A single tyrosine is the only aromatic residue in this site on a dinitrogenase iron-molybdenum cofactor biosynthesis domain-containing protein. It sits on a strand, with loops and a helix nearby. The binder is a nanobody, and each chain is numbered sequentially rather than by an antibody scheme. All structures and binding effects here are computed, not measured.

Target: MKIIVPVSDNTDDSNVDPSLSRAPYYMVYDSETGASESISNSAKDSPSGAGVKAAQTIVDAGAEVLLTVRCGDRAYNVLNGAGIKIMSASPGKAKDNIDAYLKGNLSELDTIHEGHHHGAN

Starting nanobody: EVQLVESGGGLVQPGGSLRLSCAASGFTFHEYAMSWVRQAPGKGLEWVSYILWSEGVTNYADSVKGRFTISRDNSKNTLYLQMNSLRAEDTASYYCARLSFSNGRYDVWGQGTLVTVSS

Here is the predicted structure of the unmutated complex.
């Protein structure tokens, strides 16, 4: 199973990046091998359409699960249409979020409309 | 010095059980995934199981699923392999190895402990 996480650098101890579309890298973890690889996010500097381009990168990486702090509407549509499960990540190490997911300790991301319904409270 | 030292091997009858231990020193044990790898006499290395840096995420080779249980105690810097329902084909030297997260290679190995399953 391939799990993908937006990350701030390309090291083993990298932190989850809060920006799905602007994160410099994605960590791709393979639960069959127990190992990960980093891929660069080419969309991070795009003047427009970064969310869709980032989502397509994630789909093309063969991810089955995405762990992210936030996900915008357009990225969500691409990812959900491809059947990728989107889970709510916490700030901190990507490795710890992967561990939490595999233990069943993460919830599905329900804040696709985060700025819409949550930001006033 | 980075070190892994296995123990608990021995002679056991088919259907029997053994528990292997691997004492780790010289590195921050709880930051690393760990594996058991075995080598039957005259054969190549065969991956058996891994466990992530925490205690709850594991995986097994099909040949040992349901019979072997990998575990760890991070407070004691120790990796374990509980082997149940042993068969003659489980006869091998069992090695504890440190798994590199970034490339899936084993970068530290123990000396191994011999398990012989025989009537």
């Amino acid at each position: 199973m391939k799990i993908i996480v937006p990350v701030s650098d390309n090291t083993d101890d990298s932190n989850v990046d809060p920006s799905l579309s602007r994160a410099p890298y994605y960590m791709v973890y393979d639960s069959e091998t127990g190992a990960s690889e980093s891929i660069s996010n080419s969309a991070k500097d795009s003047p427009s359409g970064a969310g869709v381009k980032a989502a397509q990168t994630i789909v093309d990486a063969g991810a089955e699960v995405l762990l992210t702090v936030r996900c915008g509407d357009r990225a969500y549509n691409v990812l959900n249409g491809a059947g990728i499960k989107i889970m709510s990540a916490s700030p901190g190490k990507a490795k710890d979020n992967i561990d939490a997911y595999l233990k069943g300790n993460l919830s599905e991301l329900d804040t696709i409309h985060e700025g819409h319904h949550h930001g006033a409270n | 010095e980075v070190q892994l030292v296995e123990s608990g091997g021995g002679l056991v009858q088919p259907g029997g059980s053994l528990r292997l231990s691997c004492a780790a020193s010289g590195f921050t044990f709880h930051e690393y995934a760990m594996s058991w790898v075995r080598q039957a006499p005259g054969k190549g290395l065969e991956w058996v199981s891994y466990i992530l840096w925490s205690e709850g995420v594991t995986n097994y080779a099909d040949s040992v699923k349901g019979r072997f249980t990998i575990s760890r105690d991070n407070s004691k810097n120790t990796l374990y392999l509980q082997m149940n329902s042993l068969r003659a084909e489980d006869t091998a030297s069992y090695y504890c190895a440190r798994l590199s997260f970034s490339n899936g290679r084993y970068d530290v190995w123990g000396q191994g402990t011999l398990v012989t399953v025989s009537s």

Each variant mutates the baseline, the best design so far. We begin with S102→L in the binder's CDR3, where the serine has no assignable contacts because the starting design cannot be placed reliably. Computed binding goes up sharply, and this becomes the baseline. The leucine rests against target T11, D12 and E37, and its backbone hydrogen-bonds to D12. Its larger nonpolar surface probably helps seat the loop.

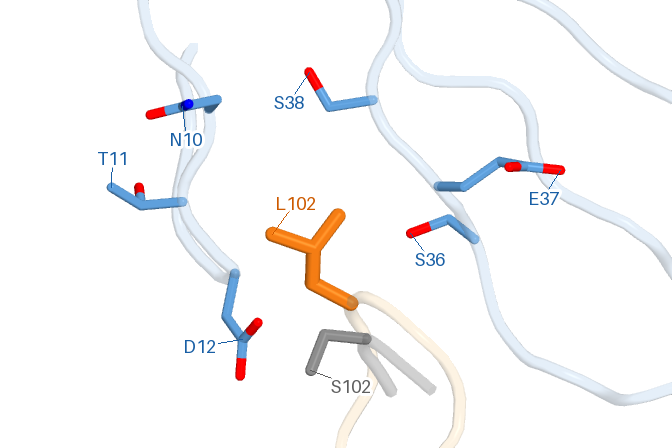
S102→L beside target T11, D12 and E37, with the old side chain gray, the new one orange and target residues blue. These views use one predicted model apiece and draw its polar contacts as dashes; only those that persist from model to model count as bonds in the text.

H30→S replaces a CDR1 histidine that has no lasting contact with the target. Predicted binding hardly moves, and the histidine stays. Serine makes no steady contact either.

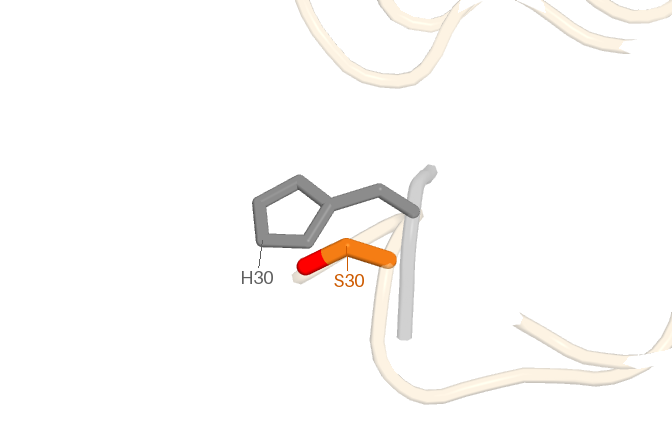
H30→S, with no target residue close enough to draw.

F101→I changes a CDR3 phenylalanine that lies against target M27, Y29, S36, K95 and I98, with backbone hydrogen bonds to S36. The modelled interface deteriorates severely, leaving no reliable placement. A shorter, branched side chain probably cannot cover the same patch between strands and helix.

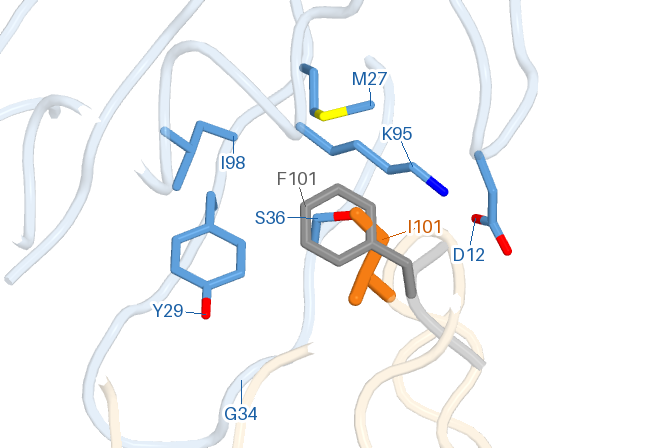
F101→I among target M27, Y29, S36, K95 and I98.

Next door, S100→K replaces a serine that only grazes target D12 and A35. This variant is predicted to bind more tightly and becomes the baseline. The lysine lies along D12 and forms a salt bridge with it, so length and positive charge both seem to help.

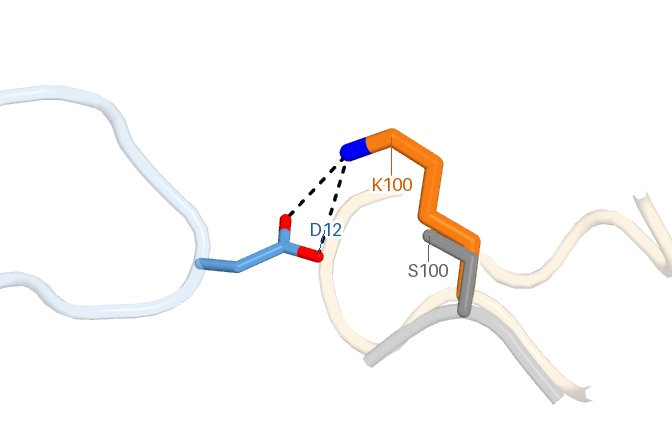
S100→K beside target D12.

L99→D puts an acid in place of a CDR3 leucine resting on target G34 and A35. Computed binding goes down steeply, and the nanobody loses its defined position. Those small residues offer no charge to compensate a buried carboxylate, which is the likely problem.

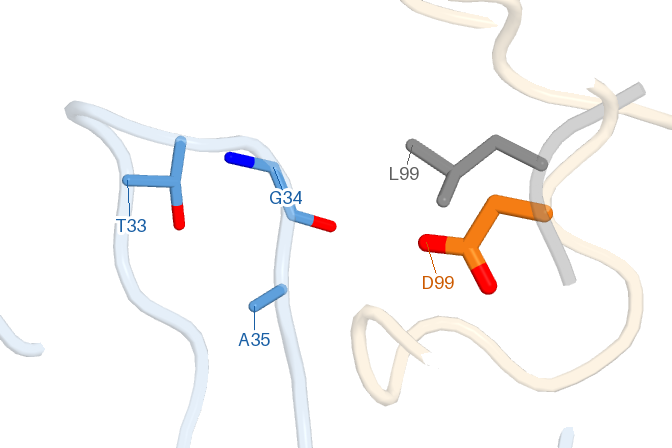
L99→D near target T33, G34 and A35.

F101→R swaps the ring that contacts target M27, Y29, S36 and K95 for a long, charged side chain. It is predicted to weaken binding greatly, and no dependable complex emerges. Arginine presumably suits neither the greasy patch nor the positive charge of K95.

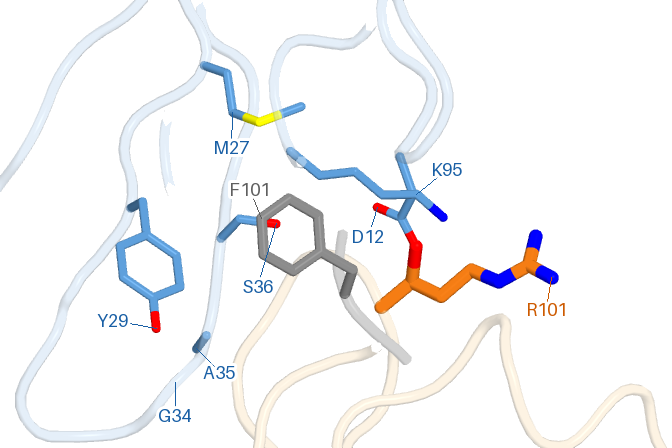
F101→R among target M27, Y29, S36 and K95.

In CDR2, W53→D replaces a tryptophan leaning on K95 and D99 of the target helix. The modelled interface deteriorates badly, with no trustworthy binding position. Aspartate gives up a broad contact surface and probably brings negative charge too near target D96 and D99.

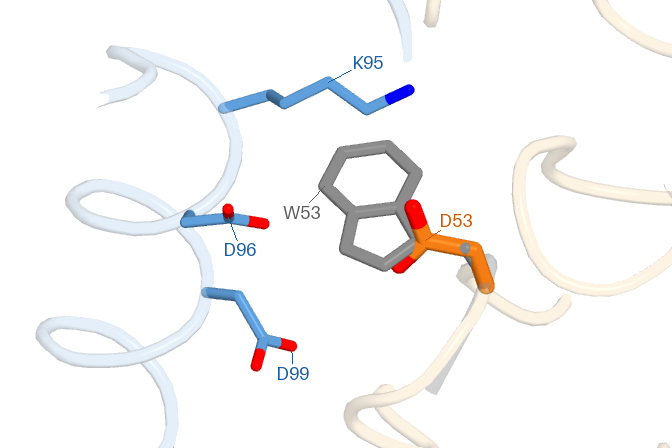
W53→D, laid onto the baseline's pose, near target K95, D96 and D99.

N59→K alters a CDR2 asparagine that hydrogen-bonds to the backbone of target S31 and E32. Computed binding holds about level, so the baseline stands. Lysine contacts E32 and forms a salt bridge with it, but the asparagine's bonds disappear, as does one from binder Y50 to target Y29. The gains and losses appear to cancel.

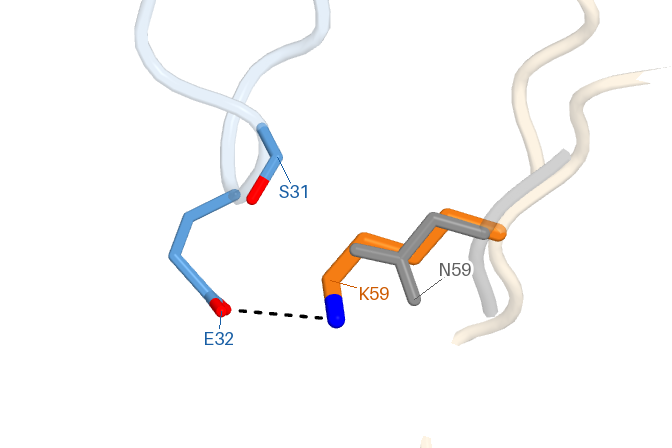
N59→K beside target S31 and E32.

F101→M offers a flexible, nonpolar substitute for the ring lying against target M27, Y29, S36 and K95. The variant is predicted to bind more weakly. Methionine still reaches M27, Y29 and K95, and its backbone bonds to S36 and now D12. However, binder K100 loses its salt bridge to D12, and binder L102 leaves target T11. The ring may hold its neighbors in place too.

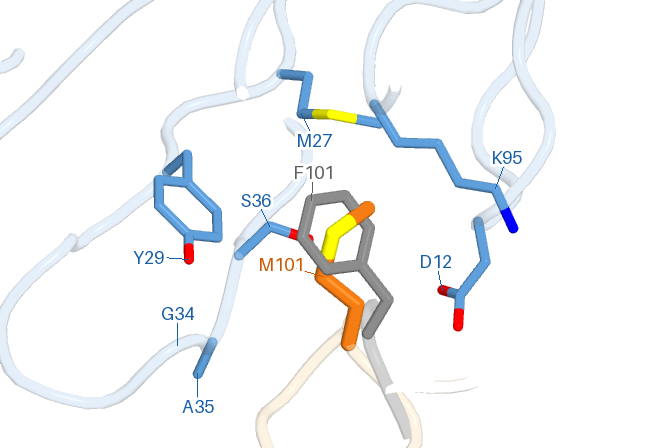
F101→M among target D12, M27, Y29, S36 and K95.

W53→F shrinks the aromatic side chain resting on target K95 and D99. The modelled interface scores much as before, and tryptophan is retained. Phenylalanine keeps both contacts. Binder L52 gains contact with target Y29, while binder N59 loses its bond to S31 and K100 lies less closely against D12. Given the aspartate result, a broad ring seems to matter more than which ring it is.

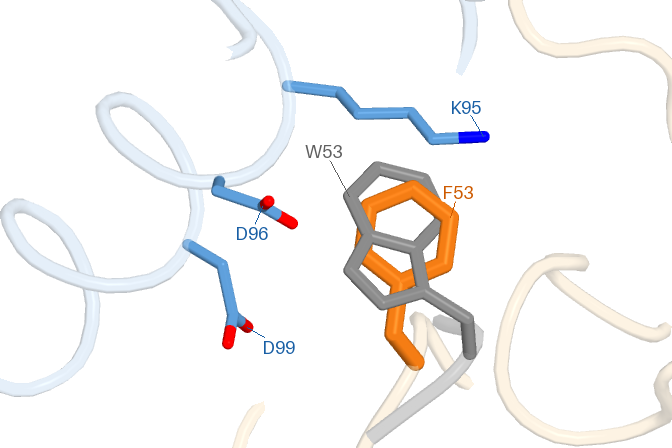
W53→F beside target K95, D96 and D99.

E55→G removes a CDR2 glutamate that has no steady partner on the target. Computed binding goes up, and the glycine joins L102 and K100 in the baseline. It makes no steady contact itself, but binder W53 gains a hydrogen bond to target D96 and F101 now meets A35. Binder S54 and N59 lose bonds to target K103 and E32, respectively. The loop may settle better with glycine, or benefit from shedding an acid when the target is itself acidic.

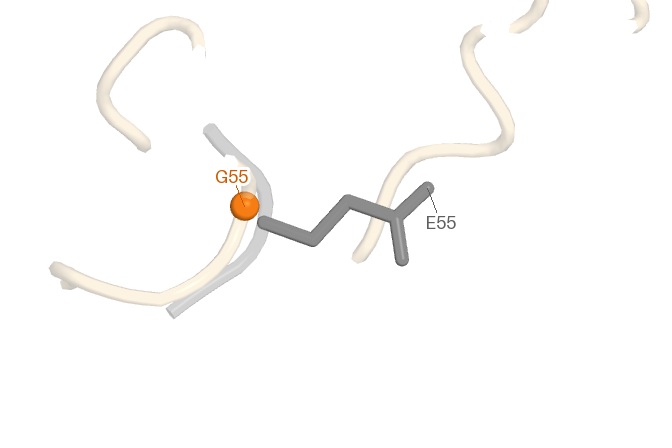
E55→G, with no target residue near enough to show.

F101→P replaces a residue that now touches target M27, Y29, A35, S36, K95 and I98 and pairs with the S36 backbone. The mutation is predicted to weaken binding drastically, and the nanobody can no longer be placed with confidence. Proline lacks both the aromatic ring and a backbone NH, so it probably disrupts packing and strand pairing together.

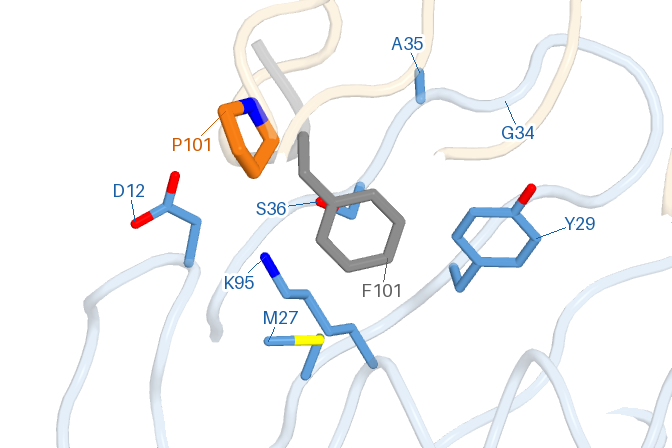
F101→P among target M27, Y29, A35, S36 and K95.

L52→I rearranges a CDR2 side chain that just brushes target Y29, G34, D99 and L102. Computed binding goes down by a wide margin. Isoleucine still skims all but G34. Elsewhere, binder W53 trades its bond to D96 for contact with Y29, N59 switches from S31 to E32, L99 leaves A35 and F101 meets D12. Branching near the backbone may nudge the loops, though these shifts do not clearly explain so large a loss.

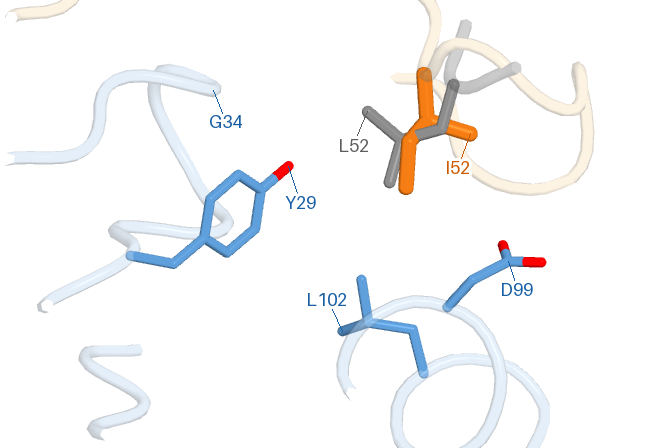
L52→I near target Y29, G34, D99 and L102.

L52→H puts a polar ring at the same spot, where leucine lightly touches target Y29, G34, D99 and L102. This variant is predicted to bind far more weakly, with no settled position on the target. Together with isoleucine, it suggests that leucine's shape matters despite its sparse contacts.

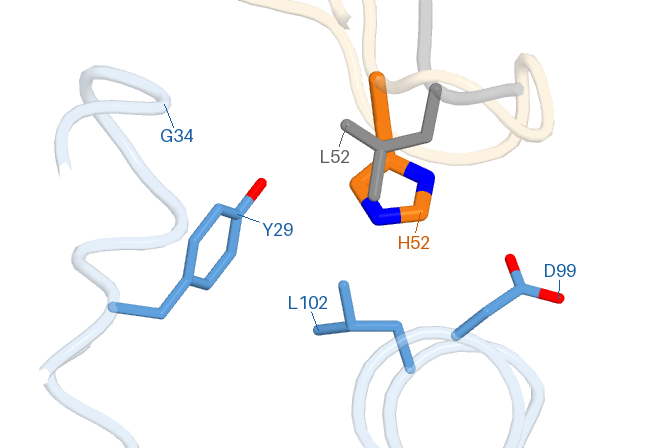
L52→H near target Y29, G34, D99 and L102.

F101→I returns, this time on the baseline carrying K100 and G55, where the ring spans target M27, Y29, A35, S36, K95 and I98. The modelled interface deteriorates, although now the complex stays defined. Isoleucine keeps the backbone bonds to S36 and both touches and bonds to D12, but leaves the ring's patch uncovered. Binder N59 regains its bond to E32, while L99 loses G34 and A35 and K100 loses its salt bridge. Backbone pairing alone seems unable to make up for the ring.

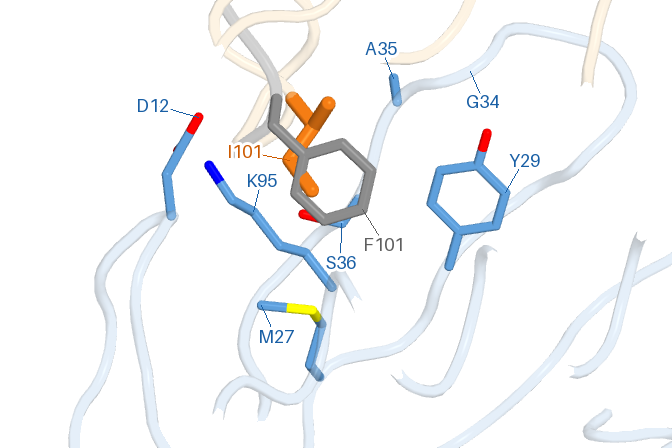
F101→I on the updated baseline, among target D12, M27, Y29, S36 and K95.

Y50→E changes a CDR2 tyrosine that lies across target S31, T33 and G34 and hydrogen-bonds to Y29 and the S31 backbone. Computed binding goes down heavily, and no convincing complex remains. Glutamate probably cannot reproduce that flat contact, and it adds negative charge near target E32.

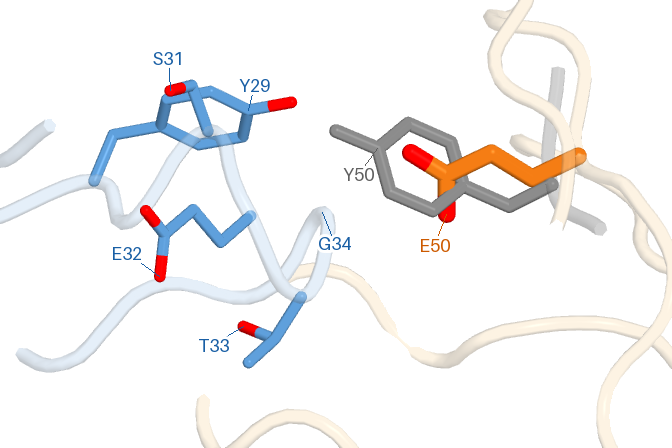
Y50→E near target Y29, S31, E32, T33 and G34.

G104→S adds a small side chain to a CDR3 glycine in glancing contact with target A35 and S36. It is predicted to weaken binding. Serine touches the same pair just as lightly, and binder L102 even gains contact with target N10. The contacts do not explain the loss, but the loop may need glycine's backbone freedom.

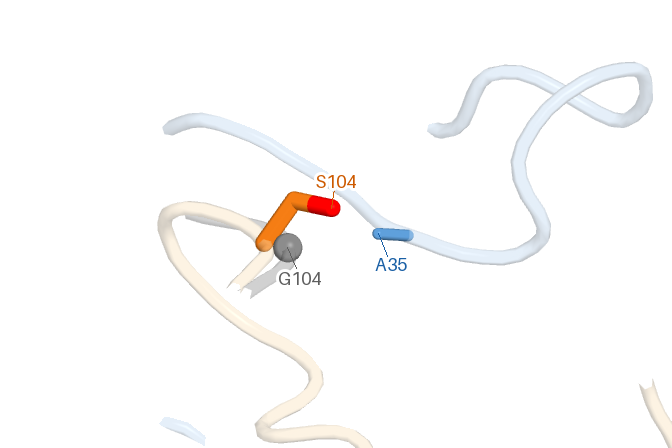
G104→S beside target A35.

S54→D replaces a CDR2 serine that hydrogen-bonds to target D99. The variant is predicted to bind more weakly. Aspartate forms a salt bridge with target K103 but also sits close to the like charge of D99. Binder Y50 loses its bond to Y29 and its packing against S31, and W53 loses its bond to D96. Repulsion and lost contacts probably outweigh the new bridge.

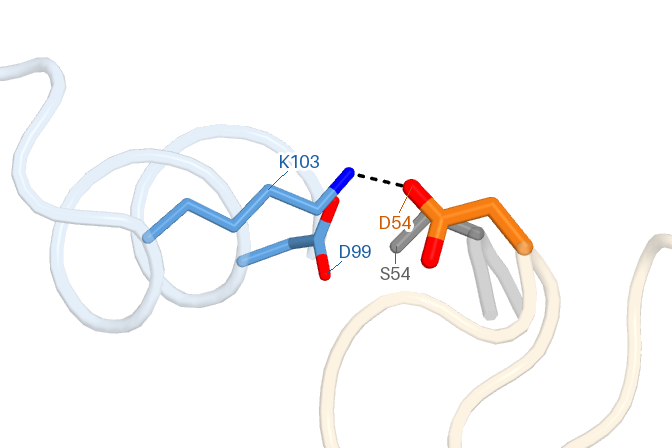
S54→D beside target D99 and K103.

The best design carries S102→L, S100→K and E55→G. It has a confidently modelled interface and is predicted to bind far more tightly than the start.

Final nanobody: EVQLVESGGGLVQPGGSLRLSCAASGFTFHEYAMSWVRQAPGKGLEWVSYILWSGGVTNYADSVKGRFTISRDNSKNTLYLQMNSLRAEDTASYYCARLKFLNGRYDVWGQGTLVTVSS

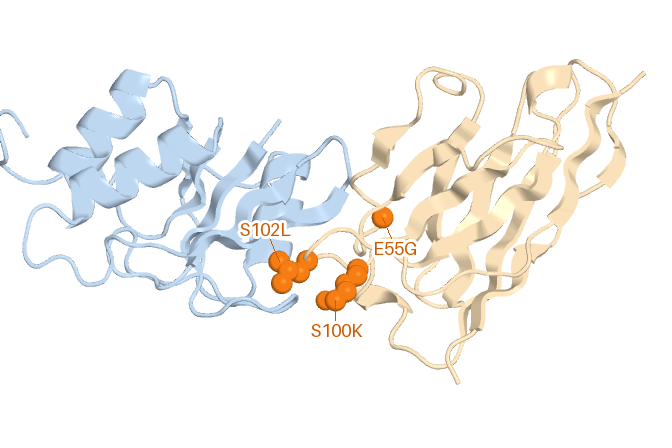
The whole final complex, with the target pale blue, the binder pale orange and the side chains that differ from the start as orange spheres.

Against this target, the predictions favor a CDR3 that runs along the strand at S36, with binder F101 and N103 pairing with its backbone. Phenylalanine at binder 101 covers target M27, Y29, K95 and I98 better than any substitute tried. Around it, the models prefer leucine at 99 over target G34 and A35, lysine at 100 for target D12, leucine at 102 against target T11, D12 and E37, and glycine at 104.

In CDR2, they favor tyrosine at 50 to bond with target Y29, leucine at 52, an aromatic ring at 53 against the helix, serine at 54 to bond with target D99, and glycine at 55. Binder positions 30 and 59 tolerate the changes tried. The things to avoid are acids at binder 50, 53, 54, 55 and 99, reshaping the leucine at 52, and giving up the ring at 101. A new salt bridge seems to pay only when the contacts around it survive.